Target, protein translation factor SUI1 homolog 2: MSDLEVQVPTAFDPFADANAEDSGAGTKEYVHIRVQQRNGRKSLTTVQGLKKEYSYSKILKDLKKEFCCNGTVVQDSELGQVIQLQGDQRKNVSTFLVQAGLVKKDNIKIHGF

Starting antibody Fv: VH: QVQLQESGPGLVKPSETLSLTCTVSGFESILVQIHWVRQAPGKGLEWLGVIRYLEGTTYNTPFTSRLTISVDTSKNQFSLKLSSVTAADTAVYYCARTEKESIAHWGQGTLVTVSS VL: EIVLTQSPDFQSVTPKEKVTITCRASQSVKKGLHWYQQKPDQSPKLLIKHAKTLNSGIPSRFSGSGSGTDFTLTINSLEAEDAATYYCQQDYEYPYTFGQGTKLEIK

The site combines helical target residues, including Lys58, Asp62, Phe96 and Val98 to Ala100, with loop residues Tyr54, Ser55 and Gly101 to Asn107. Antibody residues are marked HC (heavy chain) or LC (light chain) and numbered sequentially along each chain. All structures and binding effects described here are computed predictions, not laboratory measurements.

At the start, HC Tyr53 and HC Leu31 cover a patch around target Phe96 and Ala100, while HC Ile30 and HC Leu54 rest on target Asp62 and Lys58, respectively. HC Arg52 lies against target Gly101, and HC Gln33 and HC Glu101 hydrogen-bond to the target's backbone. LC Tyr96 and the backbone of LC Asp91 hydrogen-bond to target Lys104.

What happens when HC L54Q and HC E101W are made together?

Result: The design ranks far worse than the start, which remains the current lead. HC Leu54 originally leans on target Lys58, and HC Glu101 touches target Val98 and bonds to the backbone of Lys105. The variant cannot be placed reliably on the target. A polar glutamine may pack less well, or tryptophan may be too bulky, but the effects cannot be separated.

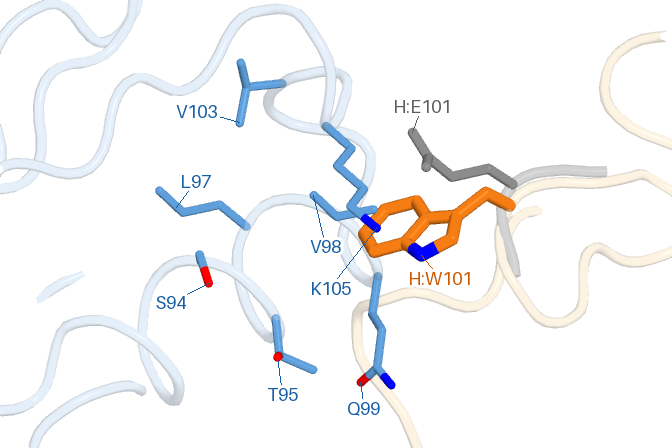
HC E101W near target Val98, Gln99 and Lys105, with the old side chain in gray, the new one in orange and target residues in blue. Throughout, dashed lines are the polar contacts of just the one model drawn; the text follows the consensus of the predictions, so the two can differ.

How does HC R52I fare in CDR-H2?

Result: It is predicted to be strongly deleterious. HC Arg52 lies against target Gly101, and with isoleucine no dependable binding mode emerges. Glycine leaves its backbone accessible, which may suit a long hydrogen-bond donor better than a short, branched hydrocarbon.

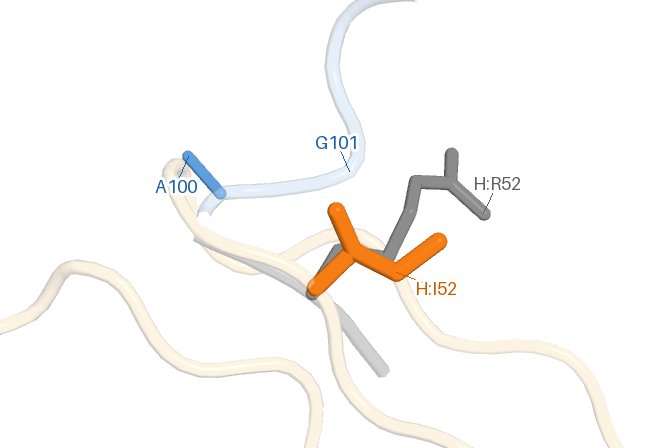
HC R52I beside target Ala100 and Gly101.

What about combining HC Q33S, LC K30E and LC D91F?

Result: The modelled interaction gets much weaker. In the current lead, HC Gln33 bonds to the backbone of target Gln99, LC Lys30 grazes target Asp22, and the LC Asp91 backbone bonds to target Lys104. The new arrangement is uncertain. Serine's shorter reach, an acid near an acid, and a bulky ring beside a lysine are all possible causes.

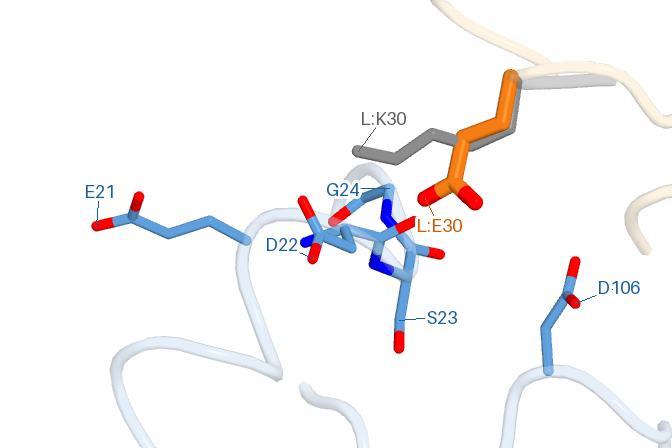
LC K30E with target Glu21, Asp22 and Asp106.

What does LC K30M do on its own?

Result: This design ranks far below the current lead. LC Lys30, in CDR-L1, only brushes target Asp22, yet methionine leaves the complex poorly defined. Positive charge may be useful near this acidic stretch, though so faint a contact does not explain so large a drop.

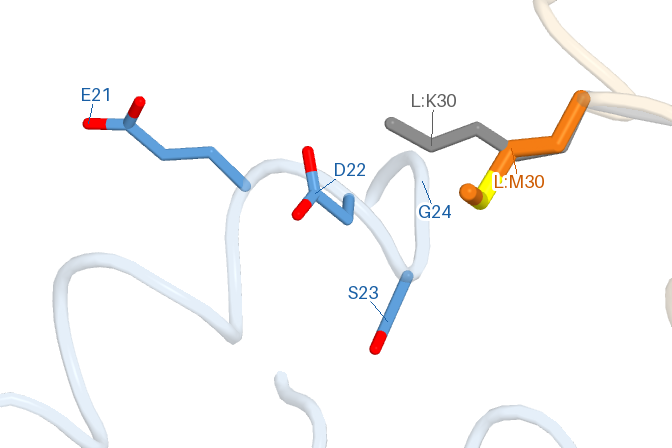
LC K30M near target residues Glu21 to Gly24.

How does the interface respond to HC Y53T?

Result: The change is predicted to be highly deleterious. HC Tyr53 hydrogen-bonds to target Asp62 and nestles against that residue and target Phe96, Ala100 and Leu102. The variant has no trustworthy placement. Threonine keeps a hydroxyl but probably lacks both the reach to the acid and the surface to cover the hydrophobic patch.

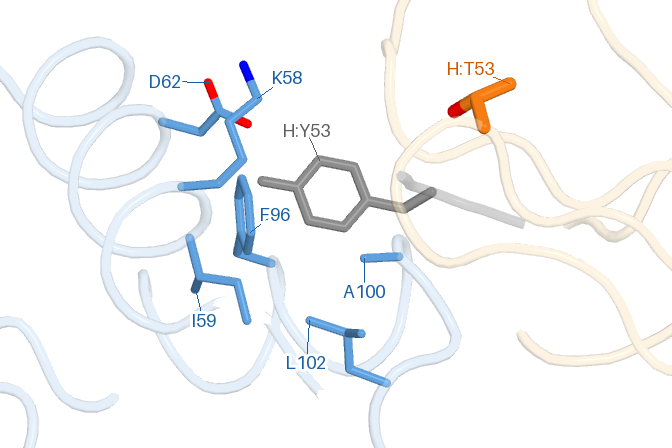
HC Y53T among target Asp62, Phe96, Ala100 and Leu102.

What is the effect of LC G32D in CDR-L1?

Result: The design ranks better and becomes the current lead. LC Gly32 has no lasting contact, whereas the aspartate sits near target Asp106, a like charge that would normally repel it. Meanwhile, LC Asp91 gains a salt bridge to target Lys104, so the benefit may be indirect.

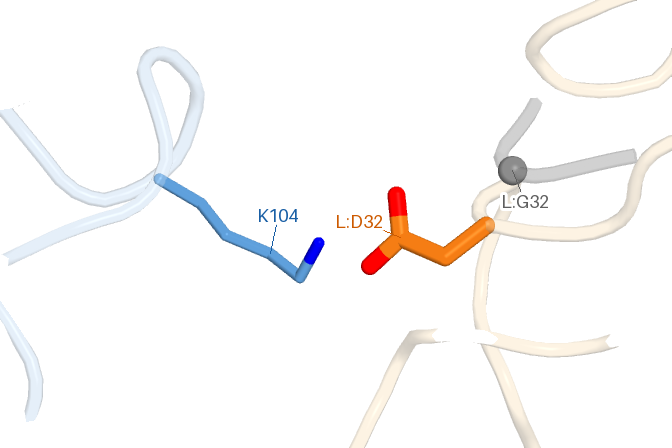
LC G32D beside target Lys104.

Where do HC E101Q and LC K31R leave the design?

Result: They leave it ranked far worse. In the current lead, HC Glu101 rests on target Val98 and Lys105 and bonds to the latter's backbone, while LC Lys31 forms a salt bridge with target Asp106. Both changes look conservative, yet no reliable complex is predicted. The glutamate's charge or the lysine's shape may matter, or both.

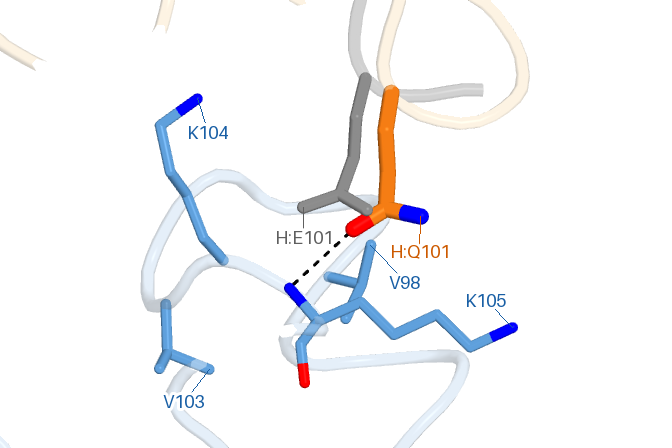
HC E101Q with target Val98, Val103, Lys104 and Lys105.

What follows from HC L31Y, HC R52E and HC Y53K together?

Result: The modelled interaction becomes far weaker. HC Leu31 and HC Tyr53 normally share the patch at target Phe96 and Ala100, with HC Arg52 skimming target Ala100 and Gly101. The variant's contacts cannot be read with confidence. Crowding, charge reversal and a lysine facing nonpolar surface could each contribute.

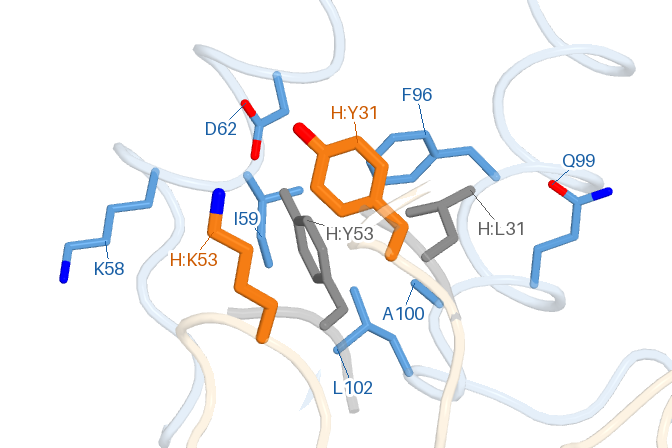
HC L31Y and HC Y53K near target Asp62, Phe96, Gln99 and Ala100.

How does HC E101T perform alongside LC K30Y?

Result: The pair ranks worse than the current lead. HC Thr101 touches target Val98 and Gln99 but lacks the glutamate's bond to the backbone of target Lys105. LC position 30 trades a glancing contact with target Glu29 for one with Asp106.

The antibody also shifts: HC Ile30 meets target Phe96, HC Leu54 meets target Ile59, and HC Arg52 bonds to the backbone of target Gly101. LC Asp91 loses its salt bridge to target Lys104. The lost polar contacts seem to outweigh the gains.

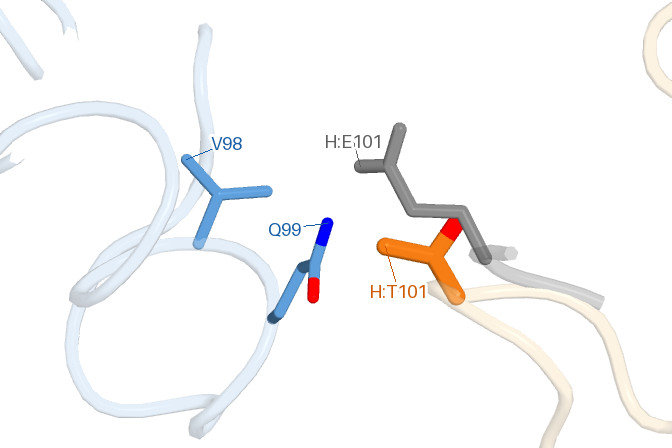
HC E101T beside target Val98 and Gln99.

What if the only change is HC R52M?

Result: A strongly deleterious effect is predicted. HC Arg52 makes only light contact with target Ala100 and Gly101 in the current lead, but without it the binding geometry is unresolved. Methionine is long and flexible, so its poor showing, like isoleucine's, suggests that arginine's charged, hydrogen-bonding tip matters.

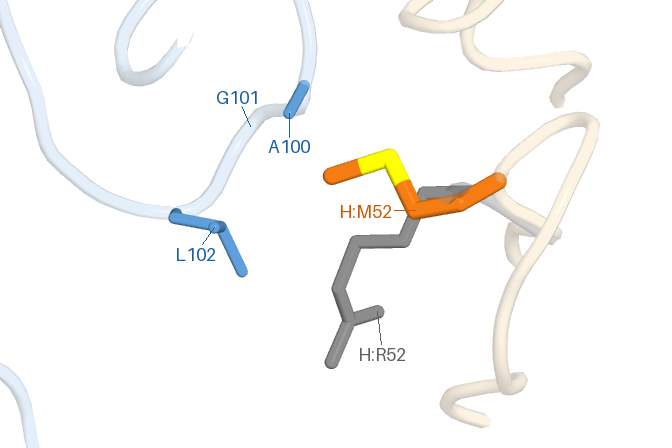
HC R52M with target Ala100, Gly101 and Leu102.

What comes of pairing HC E28S with HC S102T?

Result: The design ranks much worse. Neither HC Glu28 in CDR-H1 nor HC Ser102 in CDR-H3 touches the target consistently, and the variant finds no convincing placement. The contacts do not explain this, although altered loop shape is a possibility.

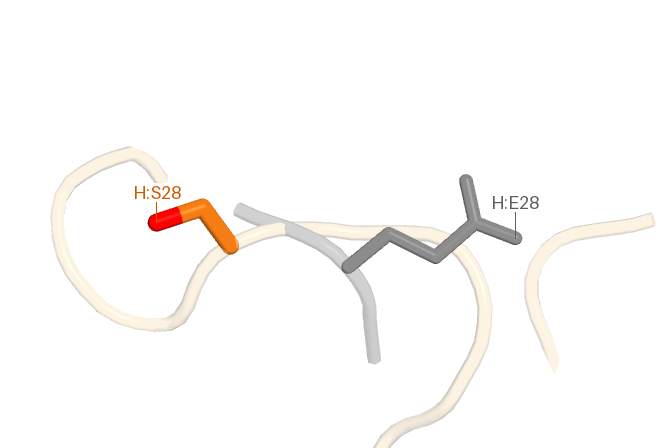
HC E28S, with no target residue close enough to be drawn.

How do HC G56I, LC D32S and LC D91N work as a set?

Result: The modelled interaction gets stronger, and all three changes pass into the current lead. HC Ile56 rests against target Tyr54, where glycine offers no stable contact. LC Ser32 removes the like charge near target Asp106 and lightly touches Lys104. LC Asn91 gives up the salt bridge to target Lys104 but keeps its backbone hydrogen bond.

The antibody repositions, and HC Arg52 gains a bond to the backbone of target Gly101. Added hydrophobic packing and reduced repulsion are both plausible reasons, but no single change can take the credit.

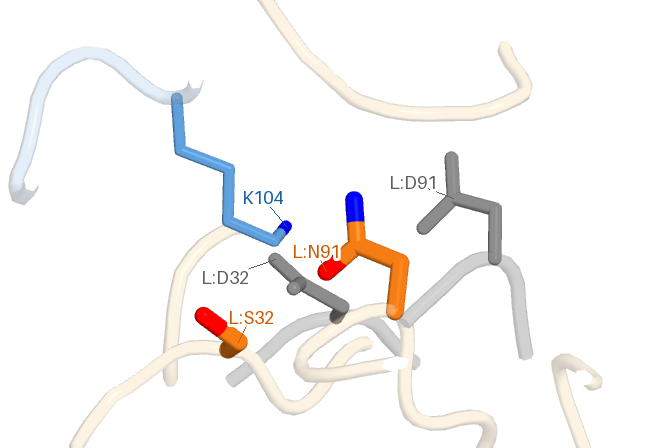
LC D91N and LC D32S around target Lys104.

What difference does HC Y53H make?

Result: It ranks far worse than the current lead. Histidine keeps the hydrogen bond to target Asp62 and the contact with Ala100, but loses tyrosine's packing against target Asp62, Phe96 and Leu102. HC Ile30 also comes away from target Asp62.

New contacts, from HC Gln33 to target Gly101 and from HC Arg52 to target Tyr54, do not compensate. Together with the threonine design, this suggests that the larger, more hydrophobic ring is needed even when the hydrogen bond survives.

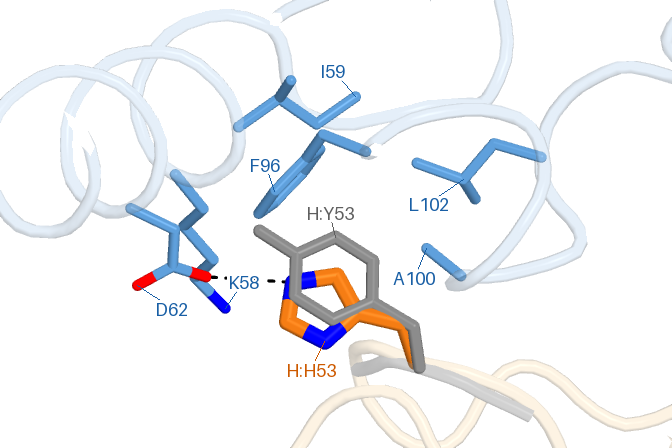
HC Y53H among target Asp62, Phe96, Ala100 and Leu102.

What happens with two tryptophans, HC R52W and HC I56W?

Result: The modelled interaction weakens sharply. The changes replace HC Arg52, bonded to the backbone of target Gly101, and HC Ile56, seated on target Tyr54. No clear docking arrangement remains. The large rings may crowd CDR-H2, though losing the arginine could be enough by itself.

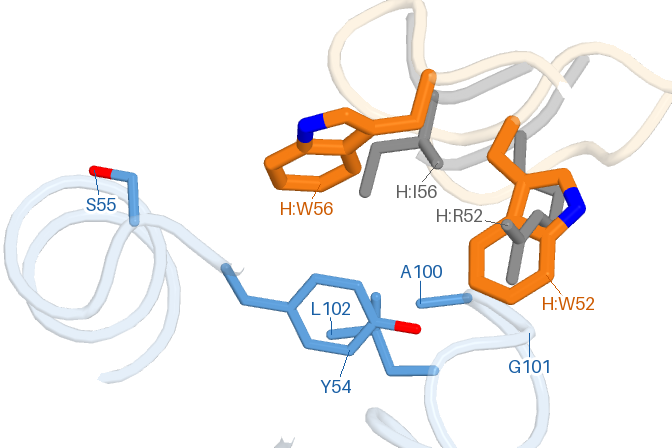
HC R52W and HC I56W near target Tyr54, Ser55 and Gly101.

What do LC K30R and LC S32D do together?

Result: They are predicted to be beneficial, and the design becomes the current lead. LC Arg30 hydrogen-bonds to target Asn107, whereas the lysine it replaces has no regular partner. LC Asp32 turns serine's faint contact with target Lys104 into a salt bridge, despite again lying near target Asp106.

LC Lys31 also gains a salt bridge to target Asp106, which may offset that repulsion. CDR-L1 now appears to complement the mixed charges of this target loop, although neither change is tested alone in this setting.

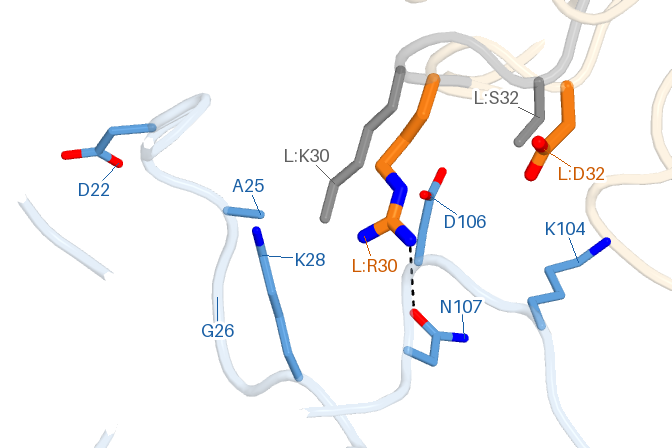
LC K30R and LC S32D with target Lys104, Asp106 and Asn107.

How does LC K52T fare in CDR-L2?

Result: It is predicted to be neutral and is not carried forward. Neither lysine nor threonine engages the target steadily here. The salt bridge from LC Lys31 to target Asp106 disappears, suggesting that this bridge is not decisive by itself.

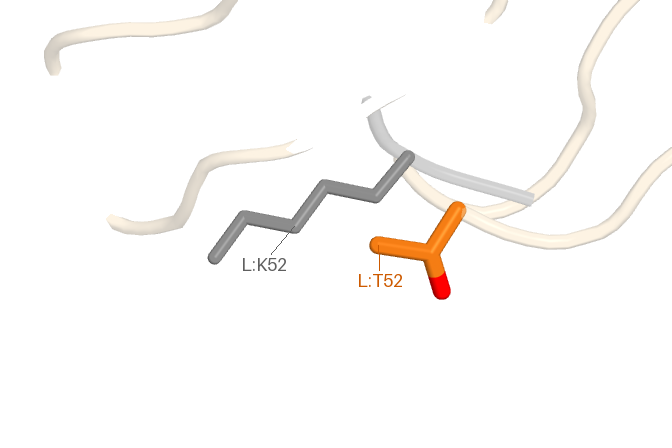
LC K52T, with no target residue near enough to be shown.

What is the combined effect of HC R52T, LC R30K and LC N91S?

Result: The design ranks far worse. HC Thr52 merely grazes target Ala100, losing arginine's packing and hydrogen bond at target Gly101, and LC Lys30 loses the bond to target Asn107. LC Ser91 preserves its backbone bond to target Lys104, so the missing arginines are the likelier causes.

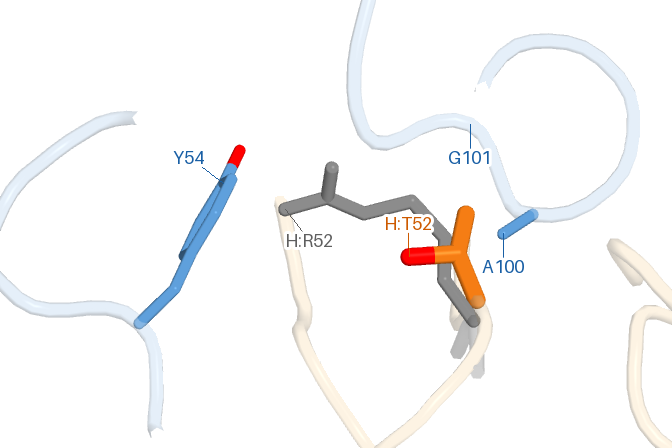
HC R52T near target Tyr54, Ala100 and Gly101.

Which design is best overall?

The one carrying HC G56I, LC K30R, LC G32D and LC D91N ranks far better than the start, and its interface is predicted with confidence.

Its sequence: VH: QVQLQESGPGLVKPSETLSLTCTVSGFESILVQIHWVRQAPGKGLEWLGVIRYLEITTYNTPFTSRLTISVDTSKNQFSLKLSSVTAADTAVYYCARTEKESIAHWGQGTLVTVSS VL: EIVLTQSPDFQSVTPKEKVTITCRASQSVRKDLHWYQQKPDQSPKLLIKHAKTLNSGIPSRFSGSGSGTDFTLTINSLEAEDAATYYCQQNYEYPYTFGQGTKLEIK

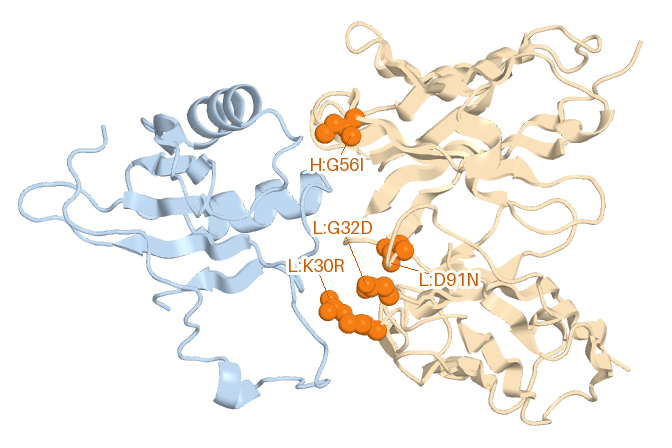
The whole final complex, with the target in pale blue, the antibody in pale orange and side chains that differ from the start as orange spheres.

What does this target want from a binder?

The predictions favor hydrophobic cover around target Phe96 and Ala100, supplied by HC Leu31 and by HC Tyr53, which also hydrogen-bonds to target Asp62. Around that patch they favor long polar side chains that reach the target's backbone: HC Arg52 at Gly101, HC Gln33 at Gln99 and HC Glu101 at Lys105. The case is clearest for HC Tyr53 and HC Arg52, where single changes are very costly.

At the edges, the better-ranked combinations place HC Ile56 on target Tyr54, LC Arg30 at target Asn107 and LC Asp32 at target Lys104. LC position 91 bonds to that lysine through its backbone and need not be acidic.

The predictions argue against smaller side chains at HC 53, giving up arginine at HC 52, and removing the positive charge at LC 30. Replacing HC Glu101 also looks unfavorable, though it is only changed alongside other positions. Even residues with little or no target contact deserve care, since changing them can greatly weaken the modelled interaction.